# Substitutions in a minibinder designed against RuvC

The starting design is a 66-residue helical minibinder that lies across a mostly helical face of bacterial RuvC, the Holliday junction resolvase.

Target sequence: MIIGIDPDLEKSGVAILGKTLELKNLNFAETVELFRTQQDLIRKVVIEAGWLNRKSNFHGYSKQSKSAGERIAKNVGENHATGKLLAEMAQSLGLAVVLVKPVRSKLNAEDFNRITGWRGRSNQEQRDAGMLIHGMK

Starting design: QSLAEFFGLTPEQKAVFGDGVLEIFSKFFKEEIKKDPSYSNLSSSDVLKKLIKLFQKELEKELKKQ

Computed backbone of the complex, before any changes:
Amino acid sequence: MIIGIDPDLEKSGVAILGKTLELKNLNFAETVELFRTQQDLIRKVVIEAGWLNRKSNFHGYSKQSKSAGERIAKNVGENHATGKLLAEMAQSLGLAVVLVKPVRSKLNAEDFNRITGWRGRSNQEQRDAGMLIHGMK
Amino acid sequence: QSLAEFFGLTPEQKAVFGDGVLEIFSKFFKEEIKKDPSYSNLSSSDVLKKLIKLFQKELEKELKKQ
């Protein structure tokens, strides 16, 4: 199986590609437990590595805009740290890790379903994780 | 590799915390990342090193409560 991860400090988007696609939202402990319990079946872990794009997300033009921009930058940094740690954990377990730069376009549920054949509900983090591994063998 | 090897647990820490160490670390990690913005500027290996060092201090603090 192949694992796709869209890192998030609270709950990462996690896609699992075996015979079929599965989509989940998992916290750090649940994600590591997935690695440990499925270790022998996992061919690779594909992680969105936003930290490889060294661009500032902060745009402070007003007090409200500056405060919102600072909170967004903090959240992005937290998610980057989560992704870095998940990569280190997977590597320590002997899993093959592939780091992928973020894509600019995100799929809504309709387009995601059409491309992947997904027939359930999904959220954006799940769809983003699914697109990391879609079409991989 | 076991969780004990990953976190560098002493035999006493392994005996006391066992399989529960992952959930303890998950809570610790979330709080630590929220309060310290410097992690976003560290390499992945440096994130791990810093977190393990601080986590070890947290585990020793928990052992002293016993």

All structures and binding outcomes here are computed predictions, and none has been measured. Target residues are labelled as such, and all others belong to the binder.

In binder helix 3, Leu22, Phe25, Phe29 and Ile33 cover a largely nonpolar patch that includes target Leu9, Phe28, Ala29 and Leu85, while Lys30 and Lys34 form salt bridges with target Glu10. Helix 1 reaches target Arg36, Met89 and Ser92, and helices 4 and 5 sit around target Lys84. Each candidate is made from the best design so far, the incumbent, and compared with it.

(1) The substitution p.Leu48Arg is predicted to strengthen binding. In helix 5, Leu48 rests against target Leu85 and Glu88. Arginine gives up the first contact but lies along the glutamate and forms a salt bridge with it, which probably suits this acidic spot better than a purely nonpolar side chain. Although Ser26 loses its hydrogen bond to target Ala29, this candidate becomes the incumbent.

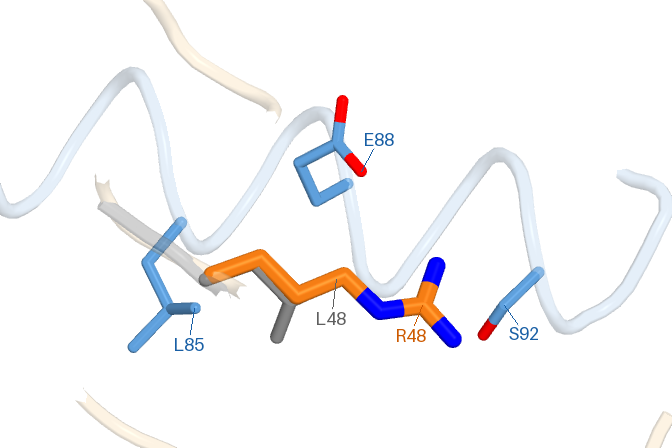
The site of p.Leu48Arg, with the old side chain in gray, the new one in orange, and target Leu85, Glu88 and Ser92 in blue. These views use one predicted model apiece and draw its polar contacts as dashes; the description keeps to bonds found in a majority of the models.

(2) Together, p.Phe6Lys and p.Lys30Leu are predicted to be severely damaging. Phe6 in helix 1 contacts target Leu85, Glu88, Met89 and Ser92, and Lys30 pairs with target Glu10. The candidate cannot be placed reliably on the target. A charge in a partly nonpolar site and a missing salt bridge are both plausible causes.

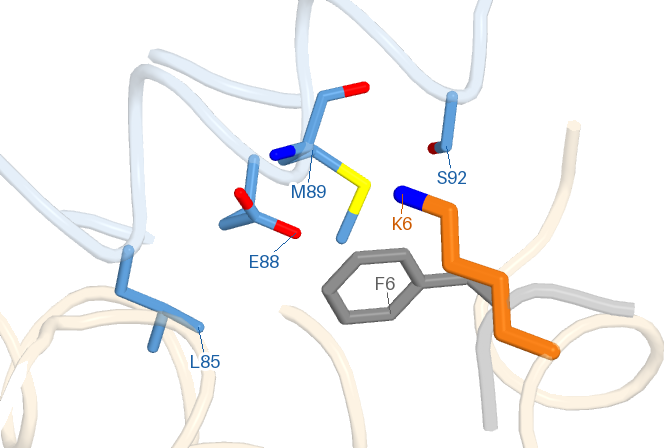
The p.Phe6Lys substitution overlaid on the earlier pose, near target Leu85, Glu88, Met89 and Ser92.

(3) A large predicted loss follows p.Gln1Met. Gln1, at the binder's amino terminus, only grazes target Gln39, Ser92 and Leu93, yet with methionine there is no dependable binding arrangement. Such light contacts do not explain the result.

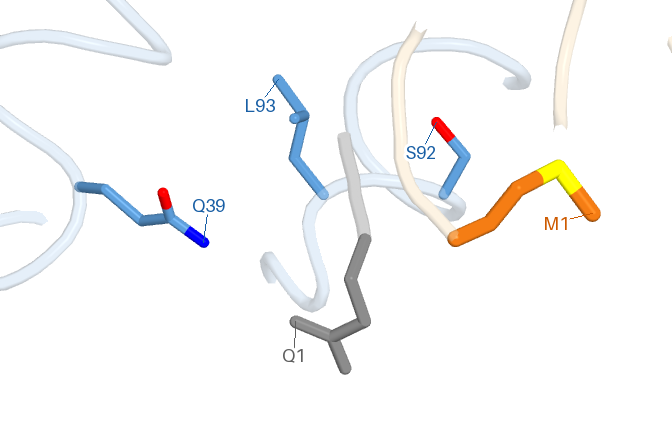
Target Gln39, Ser92 and Leu93 around p.Gln1Met, shown on the earlier pose.

(4) The pair p.Glu23Ile and p.Tyr39Gln is expected to hurt badly. Glu23 in helix 3 brushes target Ala29, and Tyr39 in helix 4 lies at the edge of target Ala81 and Lys84. The candidate's placement is uncertain. These marginal contacts offer little explanation, though either residue might support the binder's own fold.

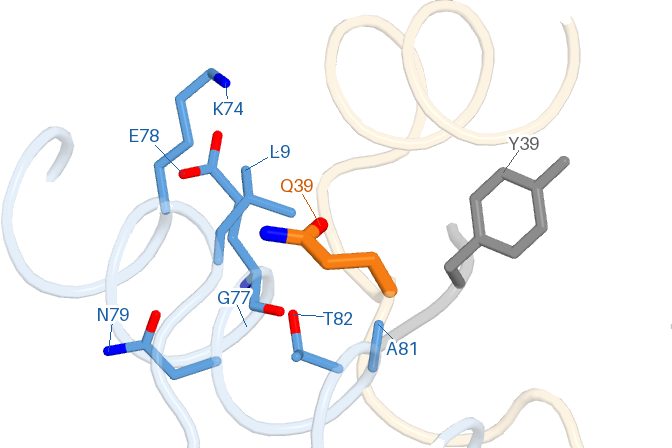
The p.Tyr39Gln substitution on the earlier pose, with target residues including Leu9, Gly77, Glu78 and Ala81.

(5) Combining p.Phe6Leu with p.Leu42Arg is predicted to be tolerated, leaving binding about the same. Leu6 keeps target Met89 and adds target Leu93, but gives up the ring's other contacts. Loop residue 42 still hydrogen-bonds to target Lys84 through its backbone, which needs no particular side chain. Arg48 trades its salt bridge for contact with target Leu85 and Met89, so gains and losses may cancel. The incumbent stays.

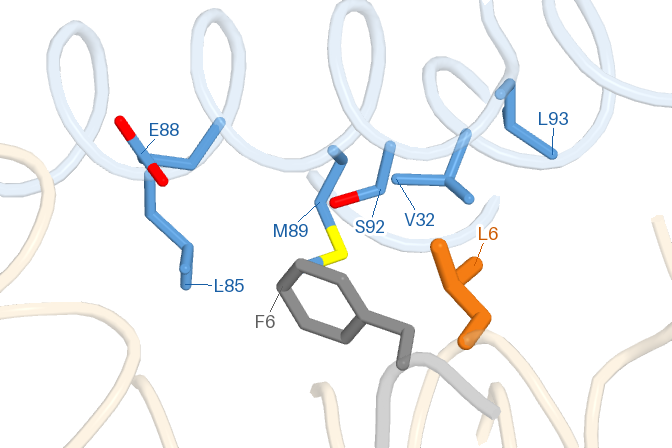
The site of p.Phe6Leu among target residues including Leu85, Met89 and Leu93.

(6) On its own, p.Phe6Leu is predicted to weaken binding greatly. The binder shifts, Leu6 finds no lasting contact, and Leu3 parts from target Met89. The smaller side chain seems a less dependable anchor than the ring. Comparison with candidate 5 suggests that Arg42 compensates there, although its contacts do not show how.

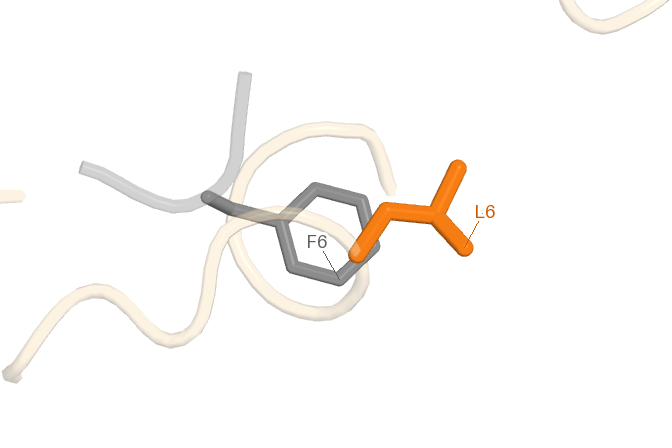
The site of p.Phe6Leu with the old binder overlaid on the new pose and no target residue near enough to draw.

(7) With p.Ser26Glu and p.Asn41Leu, predicted binding is essentially unchanged. Ser26 in helix 3 touches target Ala29, whereas glutamate also reaches target Asn27 and Phe28 and hydrogen-bonds to the backbone of target Phe28 and Ala29. Position 41 in helix 4 loses its faint contacts. The cost of drawing a carboxylate out of water may offset the new bonds. Neither substitution is kept.

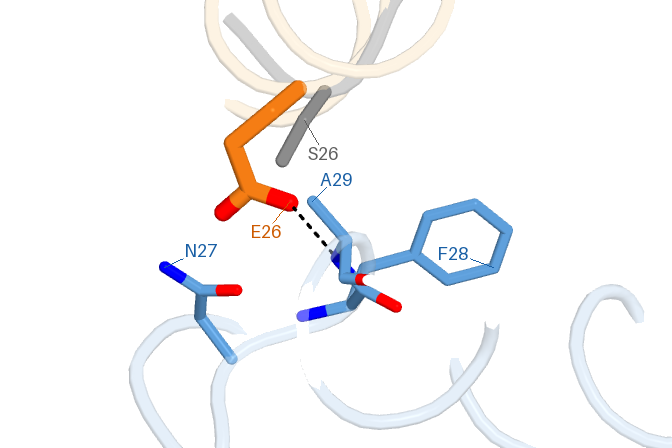
The p.Ser26Glu substitution beside target Asn27, Phe28 and Ala29.

(8) The candidate carrying p.Phe6Glu and p.Phe29Leu shows a large predicted loss. In the incumbent, Phe29 sits among target Leu9, Phe28, Thr82 and Leu85, and Phe6 lies against target Met89 and the acidic target Glu88. No credible complex emerges, perhaps because leucine underfills the first site, glutamate is repelled at the second, or both.

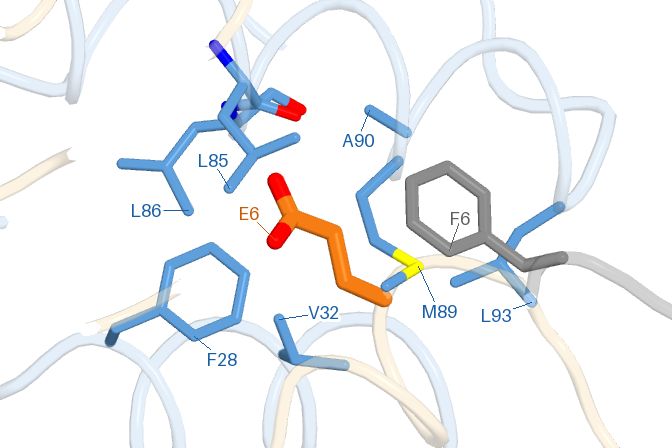
The p.Phe6Glu substitution on the earlier pose, with target residues including Phe28, Leu85, Met89 and Leu93.

(9) Introducing p.Leu42Pro and p.Leu51Ala is predicted to be highly damaging. Position 42 loses its backbone hydrogen bond to target Lys84, and position 51 in helix 5 no longer reaches target Leu85. Phe29 also leaves target Phe28 and Thr82, and new contacts, including a salt bridge from Asp19 to target Arg36, do not compensate. Proline may distort the loop, and alanine may leave a cavity.

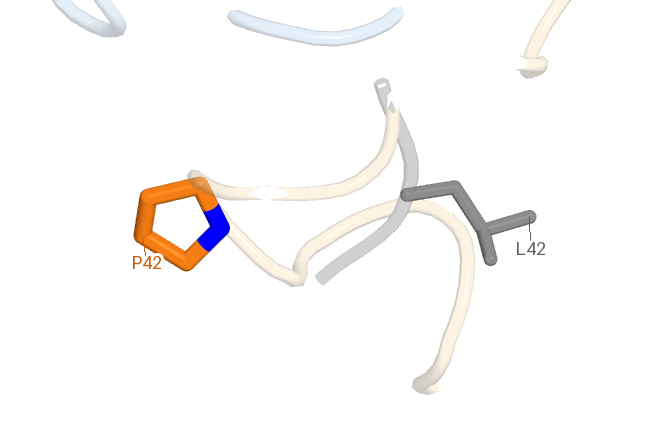
The site of p.Leu42Pro with the old binder superposed on the new pose and no target residue within drawing range.

(10) The substitution p.Ser40Asn is expected to hurt severely. In helix 4, asparagine retains both the contact with target Gly77 and the backbone hydrogen bond to target Lys84. The losses lie elsewhere, in the packing of Leu3, Phe6 and Lys30 against target Met89, Glu88 and Glu10, respectively. A larger residue may nudge the whole binder, but the local contacts do not account for the outcome.

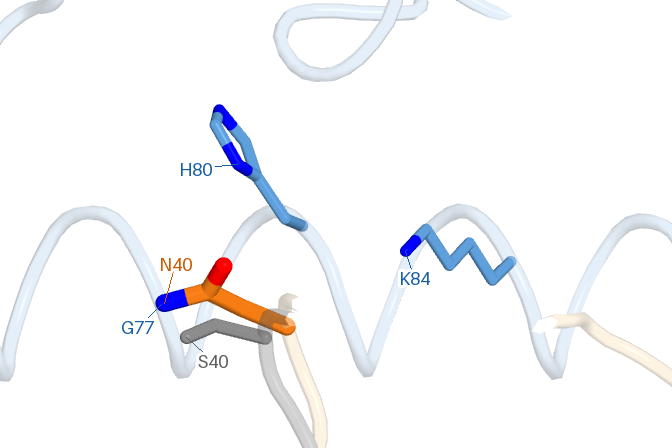
Target Gly77, His80 and Lys84 around p.Ser40Asn.

(11) Predicted binding weakens sharply with p.Leu3Glu and p.Lys30Phe. Leu3 in helix 1 leans on target Arg36 and Met89, while Lys30 lies against target Leu9 and pairs with target Glu10. The candidate has no well-defined position. It removes both a nonpolar contact residue and a complementary charge, and their effects cannot be separated.

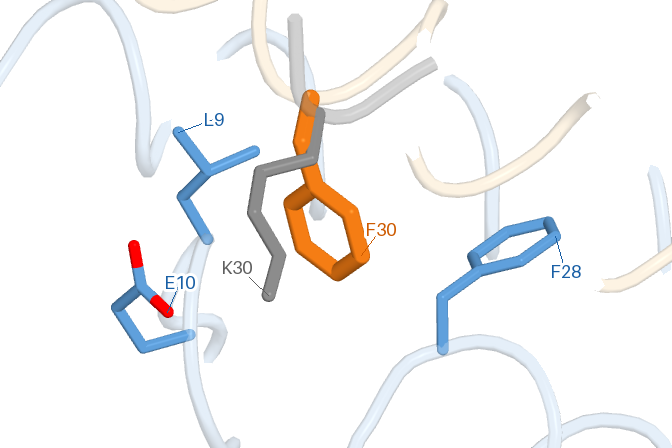
The p.Lys30Phe substitution overlaid on the earlier pose, near target Leu9, Glu10 and Phe28.

(12) For p.Ser26Met, the predicted loss is large. The small serine sits against target Ala29, and methionine leaves the binder without a trustworthy placement. Size alone is an unlikely reason, since glutamate is accommodated in candidate 7. The site may prefer a side chain able to hydrogen-bond to the nearby target backbone.

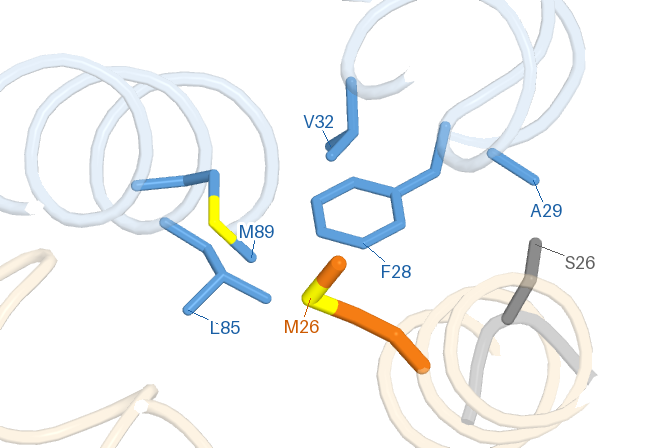
The p.Ser26Met substitution on the earlier pose, with target residues including Phe28, Ala29 and Val32.

(13) The exchange p.Arg48Lys is predicted to weaken binding drastically. Arg48 forms a salt bridge with target Glu88, and although lysine keeps the charge, no reliable complex results. Arginine's longer reach and broad guanidinium group may matter. The starting design docks with leucine here, however, so a lost salt bridge cannot be the whole explanation.

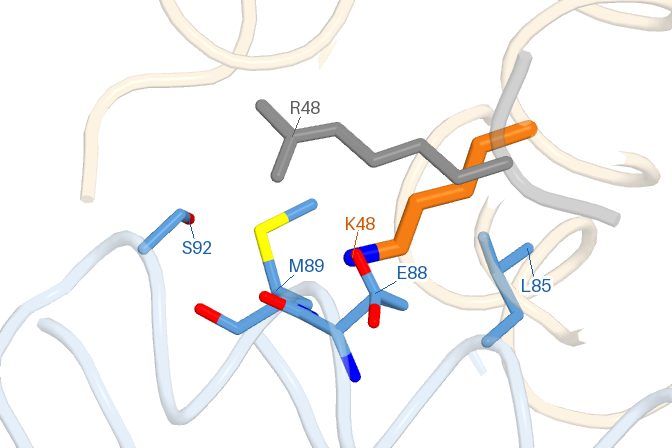
Target Leu85, Glu88, Met89 and Ser92 around p.Arg48Lys, shown on the earlier pose.

(14) The substitution p.Leu3Arg is expected to hurt. Like leucine, arginine lies against target Arg36, but it loses target Met89 and brings two positive charges close together. Repulsion and reduced nonpolar contact are the likely costs.

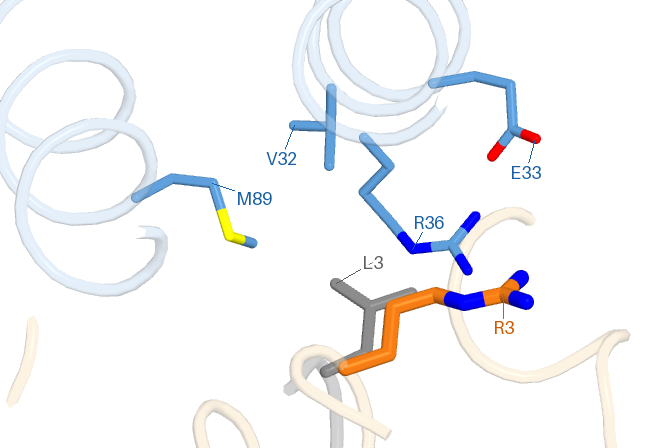
The p.Leu3Arg substitution beside target Val32, Glu33, Arg36 and Met89.

(15) A large predicted loss accompanies p.Leu51Val. Leu51 touches target Leu85, and with the shorter, β-branched valine the binding arrangement is unresolved. Alongside the alanine in candidate 9, this suggests that shortening the side chain is costly, whether at the interface or within the binder's own core.

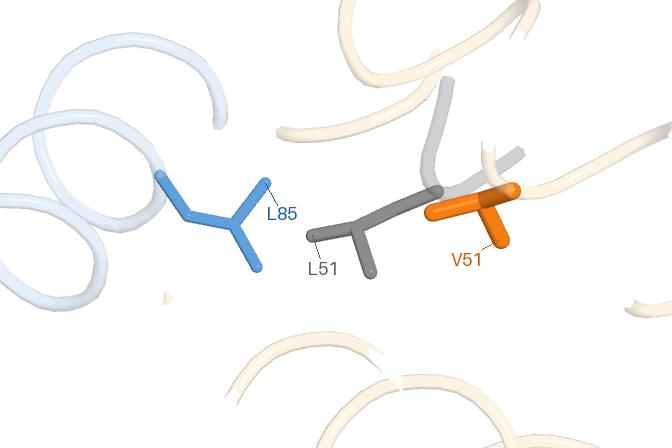
The p.Leu51Val substitution overlaid on the earlier pose, next to target Leu85.

(16) Together, p.Ile33Val and p.Ser40Gly are predicted to be advantageous. Val33 keeps isoleucine's contacts with target Leu9, Glu78 and Ala81. Gly40 gives up target Gly77 but retains the backbone hydrogen bond to target Lys84. Elsewhere, Leu22 gains target Phe28, Pro37 gains target Lys74, and Ser26 recovers its bond to target Ala29, while the losses include Leu51's contact with target Leu85. Smaller residues may let the binder settle more snugly, though neither can be credited alone. Both join Arg48 in the new incumbent.

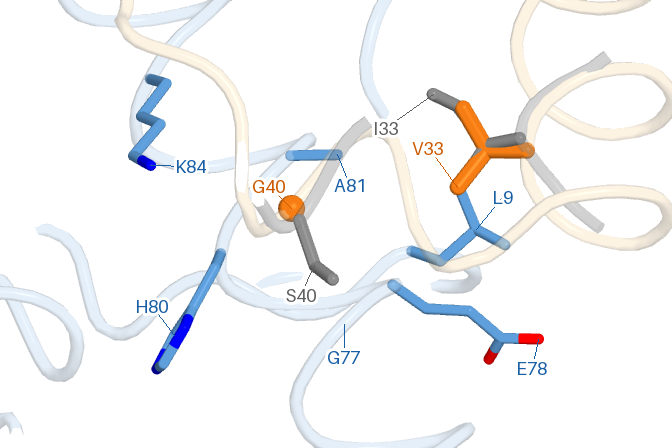
The sites of p.Ile33Val and p.Ser40Gly, with target residues including Leu9, Gly77, Glu78, Ala81 and Lys84.

(17) The pair p.Lys30Met and p.Val33Met is predicted to weaken binding. Met30 touches target Leu9 and Glu10 but cannot form lysine's salt bridge. Met33 keeps only target Leu9, and Pro37 comes away from target Lys74 and Gly77. The missing charge, a poorer fit at position 33, or both may be responsible.

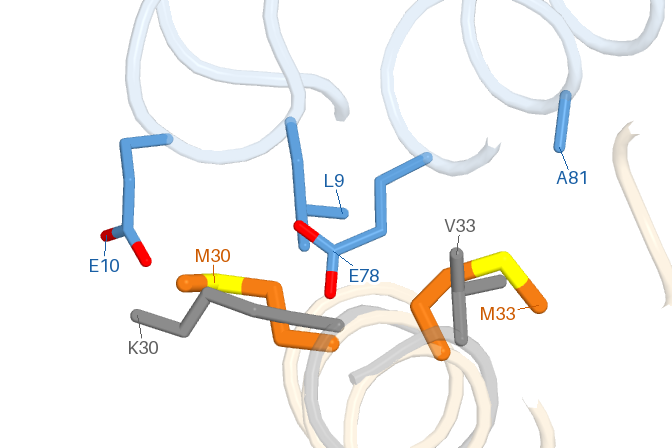
Target Leu9, Glu10, Glu78 and Ala81 around p.Val33Met and p.Lys30Met.

(18) Combining p.Phe25Trp with p.Lys34Leu is expected to hurt greatly. Phe25 rests on target Phe28 and Leu85, and Lys34 touches target Leu9 while pairing with target Glu10. The candidate cannot be positioned with confidence. Tryptophan may be too bulky for its site, and leucine cannot supply the salt bridge.

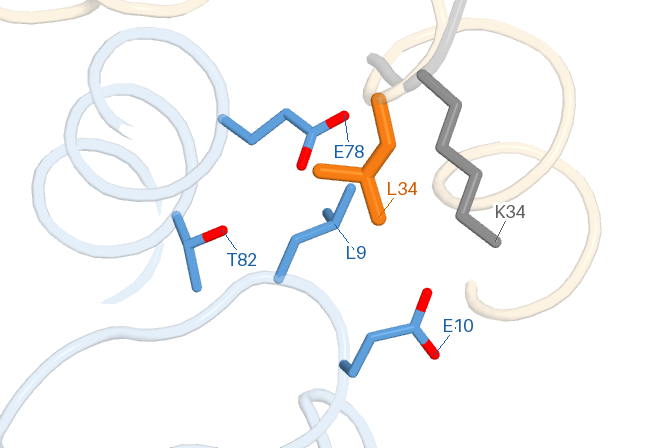
The p.Lys34Leu substitution on the earlier pose, near target Leu9, Glu10, Glu78 and Thr82.

(19) The substitution p.Phe25Arg is predicted to be severely damaging. It replaces the ring that covers target Phe28 and Leu85 with a charged group, and no convincing complex remains. Burying that charge against nonpolar side chains is probably unfavorable.

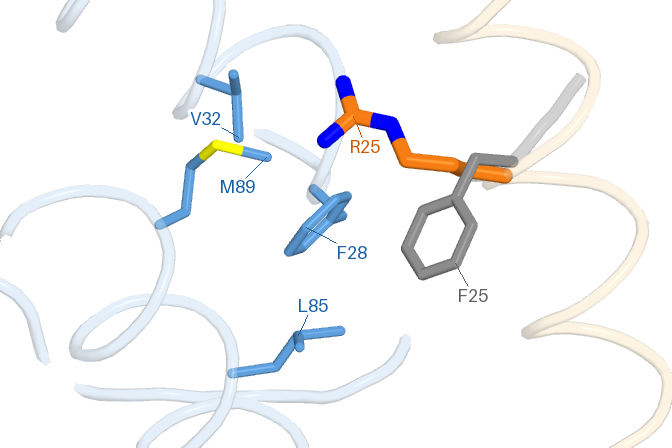
The p.Phe25Arg substitution overlaid on the earlier pose, among target Phe28, Val32, Leu85 and Met89.

The best design overall is candidate 16, which carries p.Ile33Val, p.Ser40Gly and p.Leu48Arg. It represents a large predicted gain over the starting design, and its interface is modelled with confidence.

Final design: QSLAEFFGLTPEQKAVFGDGVLEIFSKFFKEEVKKDPSYGNLSSSDVRKKLIKLFQKELEKELKKQ

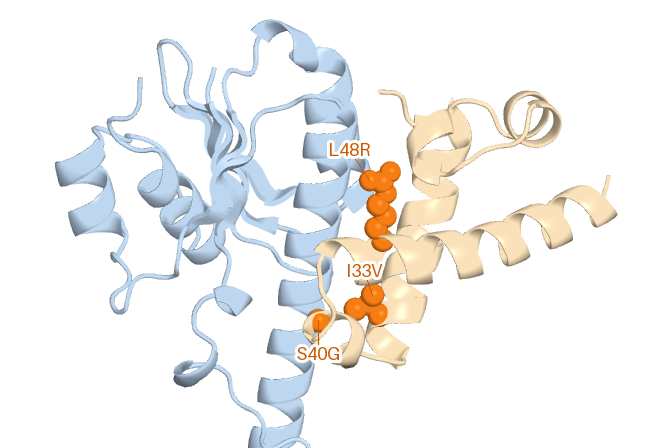
The whole final complex, with the target in pale blue, the binder in pale orange, and side chains that differ from the start as orange spheres.

Against this face of RuvC, the predictions favor a nonpolar center. Phe6, Phe25 and Phe29 surround target Leu85 and extend to target Leu9, Phe28 and Met89, supported by Leu3 and Leu22. At the rim they favor complementary charges: arginine at position 48 for target Glu88 and, on less direct evidence from paired substitutions, lysines at 30 and 34 for target Glu10. Valine at 33 and glycine at 40 are favored as a pair. The backbone at 40 and 42 holds target Lys84, and position 26 appears to suit a side chain that can hydrogen-bond to the target backbone.

The predictions argue against putting charge into the aromatic center, or a positive residue at position 3 beside target Arg36. They also disfavor methionine at 1 or 26, asparagine at 40 and a shorter side chain at 51. Even conservative exchanges, such as lysine for Arg48 or leucine alone for Phe6, bring large predicted losses, so this target appears to need the right shape as well as matching charge and polarity.